Reshaping a minibinder for a Tianweitania surface antigen domain

The surface covered by this binder was a stretch of β-strands and neighbouring loops, with small and hydrophobic side chains across the strands and several charged ones around them. It belonged to a surface antigen domain-containing protein from Tianweitania, and the sequence used may represent just one domain. All structures and outcomes here reflect how a prediction model saw the interface, and none was measured in a lab.

Target: MSKADDVSVTTASIAGGQPADTQMISDQSTIRNAVSQADLSTLDQTGMAWTNDETGSRGAISSISEYADSGATCRKFVVSRESYNGVSLYDGDACLVNGRDWKMRAFKSM

Starting binder, 84 residues: PKLKPRRVRDPETGKLYLAAAFKRSDDEYIIIARLIDDPRSWAINKITAKLENGRIRGNLLVRDDDGSVRELEVEFTPEEVPEQ

Predicted complex (target, then binder):
């Protein structure tokens, strides 16, 4: 009995698991919103918590610093993200566009 | 990159933490921790630590039940784990 036909019929060599991109996009939006709403004058040394009920992910945001870049207000931060796959840490950067909308400009894993 | 995580017991309270460390650059590691029993308790301690004598030492900022913040010493080896 041969298994070769089963392997050649399926393109599922990359199949399986939840689509990680969808969870990451949702988590990044949650994190961006939390960063944009943070009151830097009251931020705790241990950071601020975030949770995403859609994905079940959670973590903490810290080291938020605000700066200007070409006239735009931006915030750099460090964020942890714990998902079902474990915990990761990221450097992030988000900037205010058109005076009201924040956009995630960078989100790099450490 | 992520270093091998470890469990750390706080000798003052007996509480057990899951601690992780991440290499940000050649001379900078960031250490984070949470209570084992409370996944909402992640705290990012931007504690800059360096590799010295084959070890990476730093202090976690932990919040006690009364709201006070104090330091808990931790140590990691430089053994990295694959990224997720």
């Amino acid at each position: 009995m041969s298994k070769a036909d089963d392997v050649s019929v399926t393109t599922a060599s990359i199949a399986g698991g939840q689509p990680a991109d969808t969870q990451m996009i949702s988590d990044q939006s949650t994190i961006r919103n939390a960063v944009s709403q943070a009151d830097l004058s009251t931020l705790d040394q241990t950071g601020m918590a975030w949770t995403n009920d859609e994905t079940g992910s959670r973590g903490a945001i810290s080291s938020i610093s605000e700066y200007a870049d070409s006239g735009a207000t931006c915030r750099k931060f460090v964020v942890s993200r714990e998902s079902y796959n474990g915990v990761s840490l990221y450097d992030g950067d988000a900037c205010l566009v058109n005076g009201r909308d924040w956009k995630m400009r960078a989100f790099k894993s450490m | 990159p992520k270093l091998k995580p470890r469990r750390v017991r706080d000798p003052e309270t007996g509480k057990l933490y899951l601690a992780a460390a991440f290499k940000r650059s050649d001379d900078e590691y960031i250490i984070i921790a949470r209570l084992i029993d409370d996944p909402r308790s992640w705290a990012i301690n931007k504690i800059t630590a360096k590799l010295e004598n084959g070890r990476i030492r730093g202090n976690l900022l932990v919040r006690d039940d009364d709201g006070s913040v104090r330091e808990l010493e931790v140590e990691f080896t430089p053994e990295e784990v694959p990224e997720q």

In the starting model, the binder's Phe22, Ile30 and Ile32 gathered around the target's Leu89, while Trp42 and Ile44 lay across the adjoining strand surface. The binder's Arg24, Arg34 and Arg63 formed salt bridges with the target's Asp91, Glu82 and Asp44, respectively. A script chose the swaps, all in the binder, and each mutant was built from and compared with the incumbent, the best design so far.

1. The mutant combining Phe22Tyr, Ile30Phe and Arg63Gln was predicted to bind far worse than the starting design. The binder's Phe22 and Ile30 had both rested against the target's Leu89 and Met110, and Arg63 had paired with the target's Asp44. Added bulk at the hydrophobic patch or the loss of a positive charge could have been responsible, but the mutant could not be placed reliably on the target. The starting design remained the incumbent.

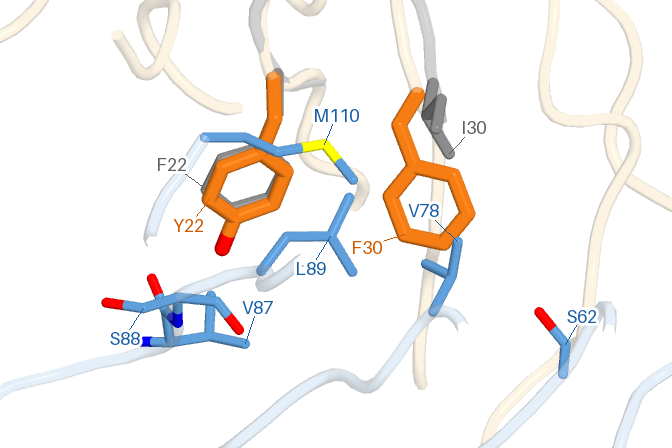
Phe22Tyr and Ile30Phe near the target's Leu89 and Met110, with the mutant laid onto the earlier pose, old side chains in gray, new ones in orange and target residues in blue. The close-ups each come from a single predicted structure, whose polar contacts are dashed; the text goes by what most predictions agree on, which may be fewer bonds.

2. With Arg40Tyr and Pro78Glu, the design was predicted to bind better, and both swaps were carried forward. The binder's Arg40 had made no lasting contact, whereas Tyr40 laid its ring against the target's Thr51. Position 78 stayed off the interface. Elsewhere, the binder's Leu3 gained a backbone hydrogen bond with the target's Val87, while Lys2 lost its bond to that residue and settled against the target's Asn85. The tyrosine was a plausible contributor, although it was not tested alone.

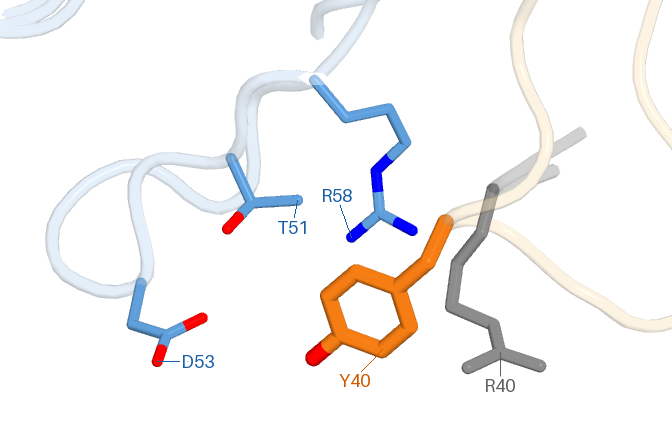
Arg40Tyr beside the target's Thr51, Asp53 and Arg58.

3. Leu3Arg and Phe22Tyr together gave a mutant predicted to bind far worse. The binder's Leu3 had covered the target's Val87 and Leu89, and Phe22 had touched Leu89 and Met110. The swaps brought a charge and a hydroxyl to this largely nonpolar patch, where either might have been costly to bury. No trustworthy arrangement of the complex emerged, and the incumbent stayed.

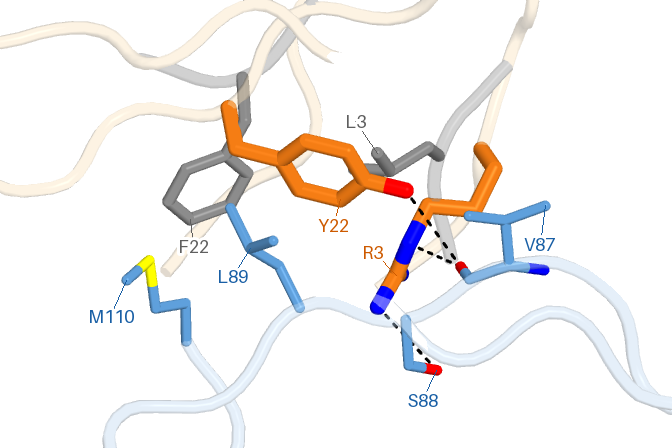
Leu3Arg and Phe22Tyr with the target's Val87, Ser88, Leu89 and Met110.

4. Next came Trp42Lys, Ala43Met and Leu61Thr, and this mutant was predicted to bind far worse. The binder's Trp42 had spread over the target's Arg58, Gly59 and Val87 and hydrogen-bonded to Glu82. Lysine could in principle pair with that glutamate, but it lacks a broad ring to cover the surface. The other swaps enlarged a residue that had grazed the target's Thr46 and shortened one that had touched its Gln45. With the binding position uncertain, all three were dropped.

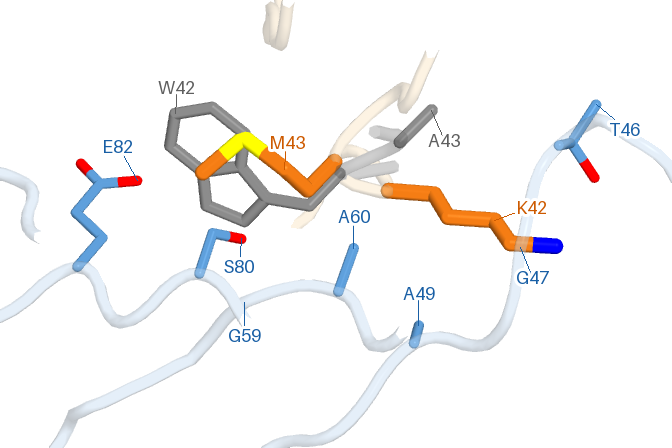
Trp42Lys and Ala43Met near the target's Thr46, Gly59, Ala60 and Glu82.

5. The mutant carrying Lys2Glu, Phe22Leu and Arg34Ile was predicted to bind far worse and was set aside. Isoleucine could not replace the salt bridge from the binder's Arg34 to the target's Glu82. The other swaps reversed a charge beside the target's Asn85 and trimmed a hydrophobic side chain over its Leu89 and Met110. The missing bridge was a reasonable suspect, but the model offered no dependable complex in which to check.

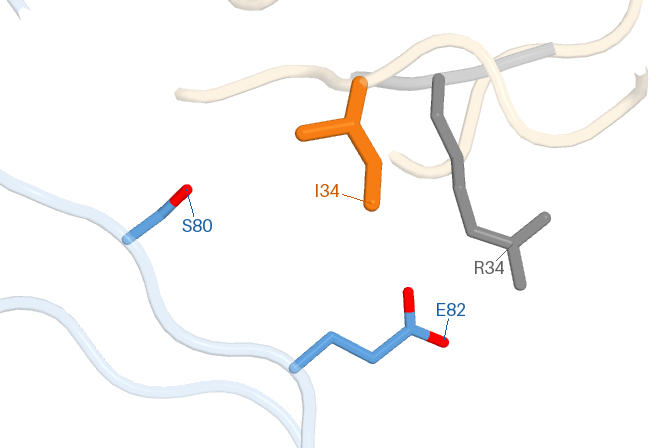
Arg34Ile near the target's Ser80 and Glu82, with the mutant laid onto the earlier pose.

6. Pairing Tyr40Gly with Gln84Tyr left the design predicted to bind far worse, so the incumbent held. Glycine removed the ring that had touched the target's Thr51 and may also have loosened the binder's loop. The binder's Gln84 had only brushed the target's Met110, and what tyrosine did there was unclear because the mutant could not be positioned reliably.

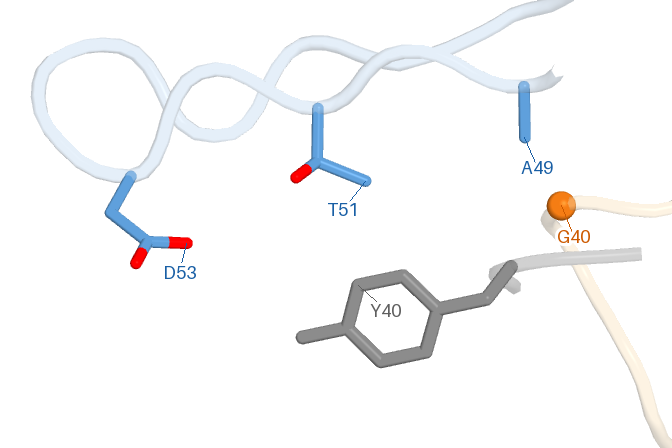
Tyr40Gly beside the target's Ala49, Thr51 and Asp53.

7. Pro1Gln and Ala43Ser produced a mutant predicted to bind better, which became the incumbent. The binder's Pro1 had only skimmed the target. Gln1 used its backbone to hydrogen-bond with the target's Ser88 and Ser109 and with the backbone of Met110, perhaps because removing proline's ring freed the end of the chain. Ser43, still small, made firmer contact with the target's Thr46 than alanine had. Either change could have helped.

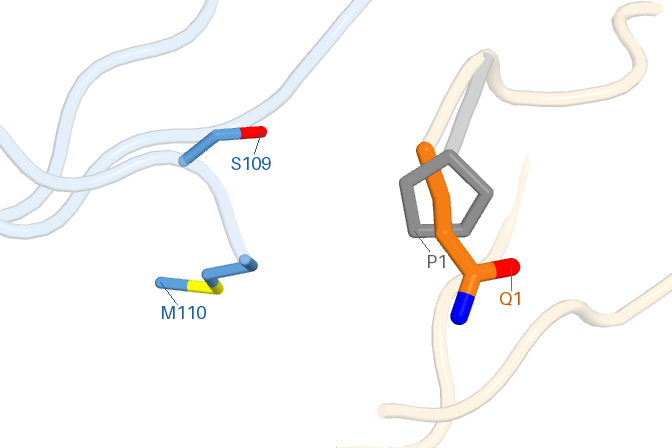
Pro1Gln next to the target's Ser109 and Met110.

8. After Phe22Val, Arg24Leu and Ile44Leu, the design was predicted to bind worse, and the swaps were discarded. The binder's Val22 still touched the target's Leu89 but no longer reached Met110. Leu24 kept its contact with the target's Met110 but gave up the salt bridge to Asp91. Leu44 traded the target's Ile61 for Val78 and Val79, while Gln1 lost its backbone bond to the target's Met110. The losses may have outweighed anything gained at position 44.

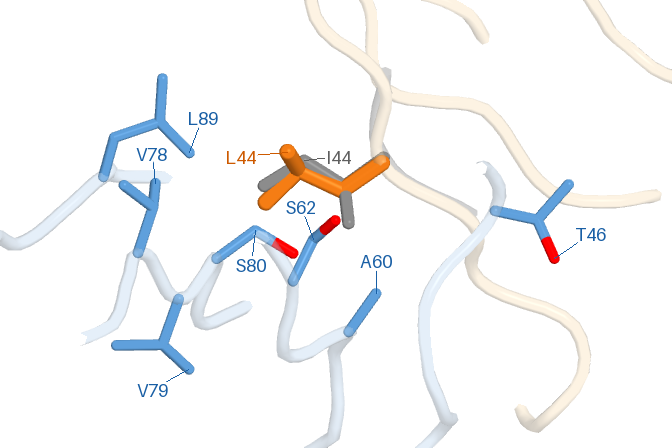
Ile44Leu among the target's Ala60, Ser62, Val78 and Val79.

9. A mutant with Lys2Leu and Phe22Trp was predicted to bind far worse. The binder's Lys2 had lain against the target's Asn85 and hydrogen-bonded to its backbone, a bond that a leucine side chain cannot make. Tryptophan may also have been too large for the space by the target's Leu89 and Met110. The model could not settle on a complex, and neither swap was kept.

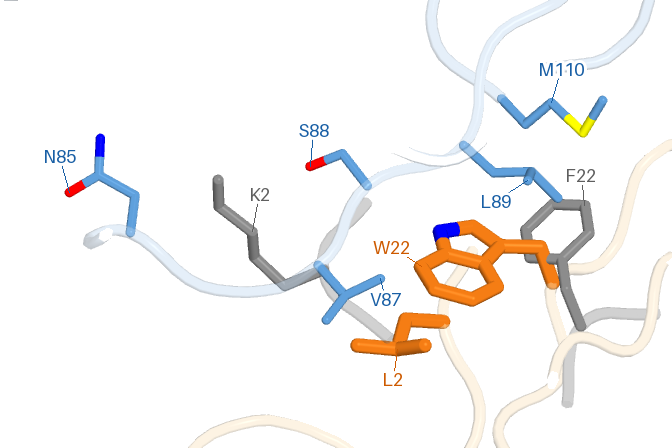
Phe22Trp and Lys2Leu near the target's Asn85, Val87, Leu89 and Met110.

10. Lys2Met came with Ser43Lys, and the result was predicted to bind far worse. The binder's Met2 lost lysine's hold on the target's Asn85 and only grazed Val87, while Lys43 still touched the target's Thr46. Gln1 lost its bonds to the target's Ser88 and Ser109, and Leu3 its backbone bond to Val87. Extra contacts from the binder's Phe22 and Ile30 apparently could not make up for a loosened N-terminus. The incumbent stayed.

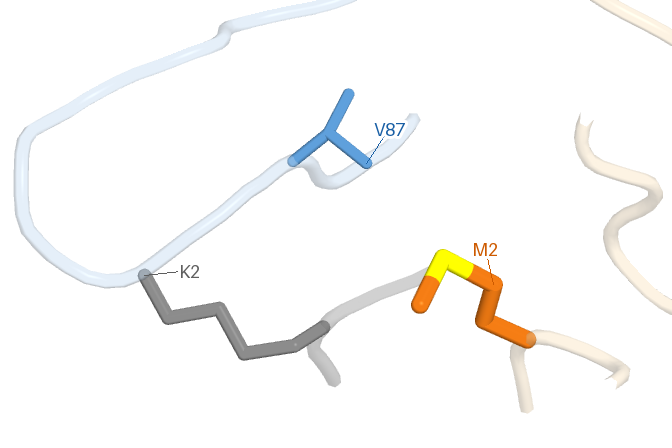
Lys2Met near the target's Val87, with the old binder laid onto the new pose.

11. The combination of Gln1His, Arg34Tyr and Ser43Tyr was predicted to bind far worse and went no further. The binder's Gln1 had bonded through its backbone, which histidine could in principle have done too. However, Tyr34 lacked the charge to pair with the target's Glu82, and Tyr43 put a large ring where serine had met the target's Thr46. These remained only possible causes, since the mutant's placement was uncertain.

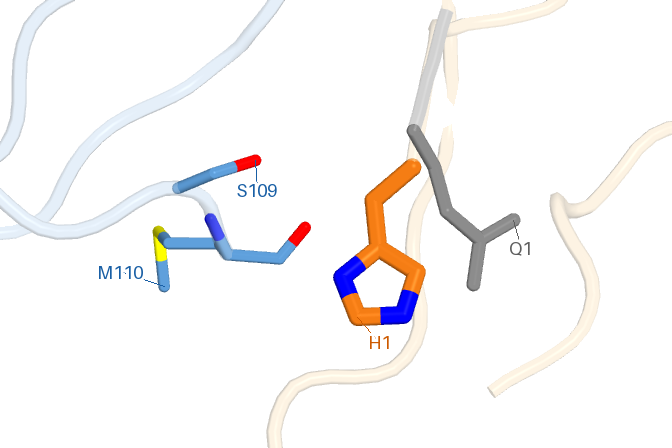
Gln1His next to the target's Ser109 and Met110.

12. With Ile30Glu and Arg63His in place, the mutant was predicted to bind far worse, leaving the incumbent unchanged. Glutamate introduced a negative charge where the binder's Ile30 had met the target's nonpolar Leu89 and Met110. Histidine, shorter than arginine and mostly neutral, was probably a poor partner for the target's Asp44. No credible complex was obtained to help separate the two effects.

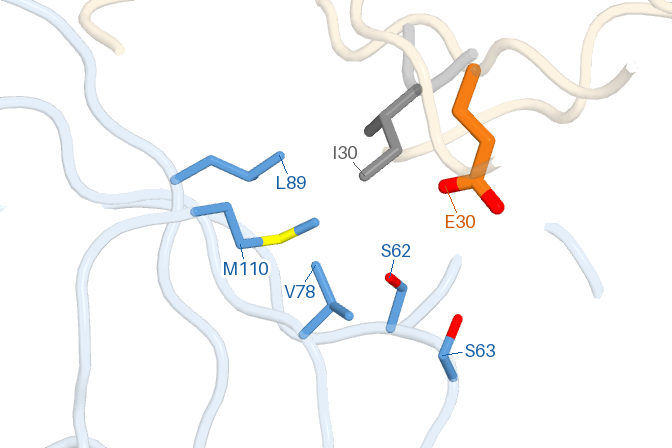
Ile30Glu near the target's Val78, Leu89 and Met110.

13. Leu18Glu, Trp42Arg and Ser43Ala made a mutant that was predicted to bind far worse and was rejected. The binder's Leu18 had no regular contact with the target, and alanine at 43 had been tolerated in earlier incumbents. That pointed toward the loss of Trp42, whose coverage of the target's Gly59 and Val87 arginine may have been unable to match. The mutant could not be placed reliably, however, and an effect of Glu18 on the binder's fold was also possible.

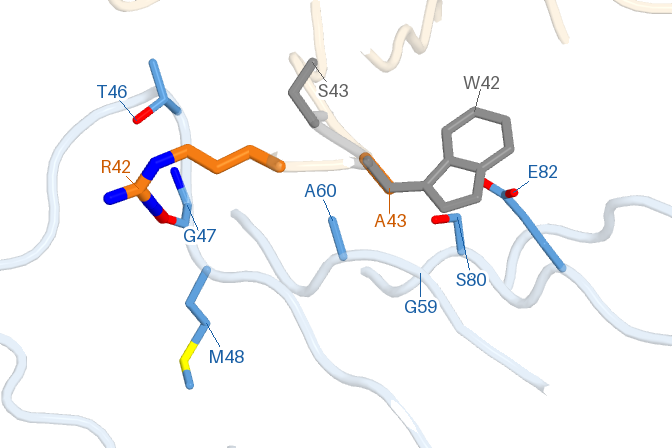
Trp42Arg and Ser43Ala near the target's Thr46, Gly59, Ala60 and Glu82.

14. The design bearing Leu3Asp and Lys46Asn was predicted to bind far worse. The binder's Asn46 gained a hydrogen bond to the target's Ser63, but Asp3 came away from the target's Val87 and Leu89, and Gln1 lost its backbone bonds as well. This suggested that a nonpolar side chain at position 3 helped hold the N-terminal segment down. Both swaps were dropped.

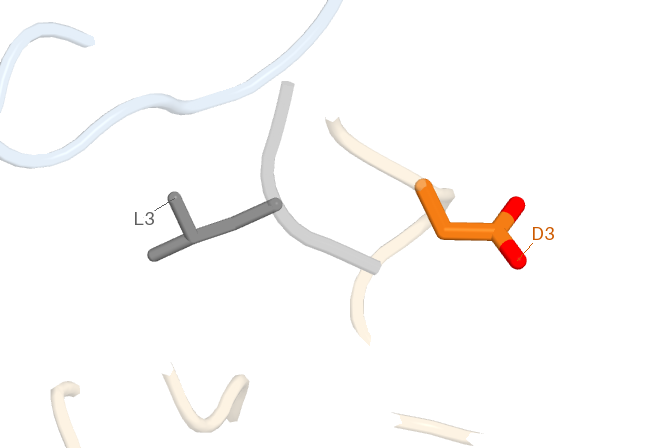
Leu3Asp, with the old binder laid onto the new pose and no target residue close enough to draw.

15. For Leu3Val, Phe22Leu and Ile44Val, the prediction was that the mutant would bind far worse, and the incumbent stayed. The binder's Leu22 preserved contact with the target's Leu89 and Met110. Val3 and Val44 kept their backbone hydrogen bonds but lost the target's Leu89 and Ile61, respectively, and Gln1 let go of the target's Ser109 and Met110. All three side chains were still hydrophobic, so their shorter reach may have been the problem.

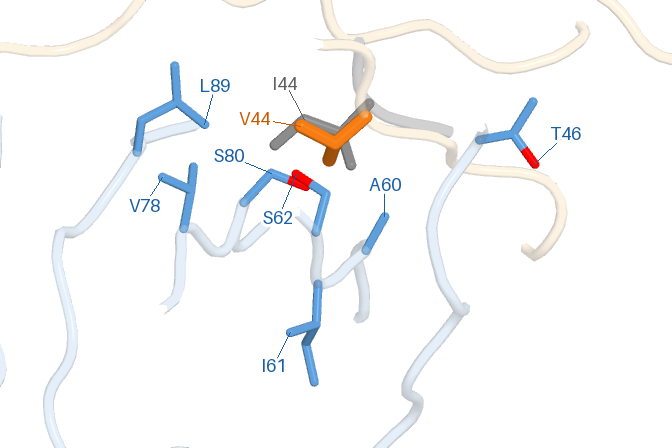
Ile44Val among the target's Thr46, Ala60, Ile61 and Ser62.

16. Phe22Leu, Ile44Met and Val69Ile yielded a mutant predicted to bind better, and it took over as incumbent. The binder's Leu22 again maintained phenylalanine's contacts. Met44 kept the backbone bond to the target's Thr46 and, while leaving Ile61, extended to Val78, Val79, Ser80 and Leu89. Its long, flexible side chain seemed suited to this surface of small and nonpolar residues. Ile69 pressed against the target's Asp44 and Thr46, and the binder's Arg63 regained a hydrogen bond to Thr46. The swaps shared the credit.

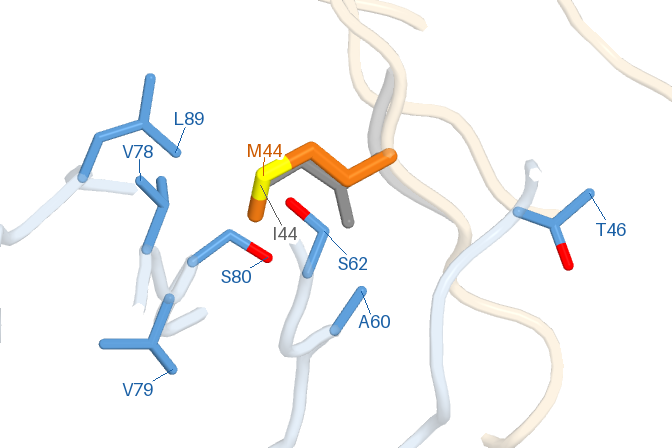
Ile44Met among the target's Ala60, Ser62, Val78, Val79, Ser80 and Leu89.

That mutant was the best overall, with a confidently modelled interface, and it was predicted to bind far better than the starting design. It carried Pro1Gln, Phe22Leu, Arg40Tyr, Ala43Ser, Ile44Met, Val69Ile and Pro78Glu.

Final binder: QKLKPRRVRDPETGKLYLAAALKRSDDEYIIIARLIDDPYSWSMNKITAKLENGRIRGNLLVRDDDGSIRELEVEFTEEEVPEQ

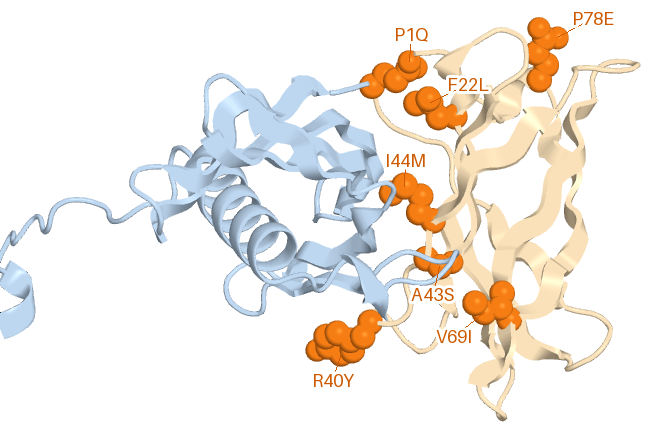
The whole final complex, with the target in pale blue, the binder in pale orange and side chains that differ from the start as orange spheres.

Because swaps always came in groups, the lessons for individual positions were inferences. The predictions favored nonpolar cover for the target's Val87, Leu89 and Met110, supplied by the binder's Leu3, Ile30 and leucine or phenylalanine at 22. They also favored an N-terminus fastened by hydrogen bonds, with Gln1 bonding through its backbone and Lys2 reaching the target's Asn85. Across the neighbouring surface, the preferred binder had aromatic rings at 40 and 42, a small serine at 43, a long methionine at 44 and isoleucine at 69. Its arginines at 24, 34 and 63 matched the target's Asp91, Glu82 and Asp44.

The changes to avoid were those found in mutants predicted to bind worse: charges at binder positions 3 or 30, tyrosine or tryptophan at 22, bulk at 43, valine at 3, 22 or 44, and replacement of Lys2, Trp42 or any of the salt-bridging arginines.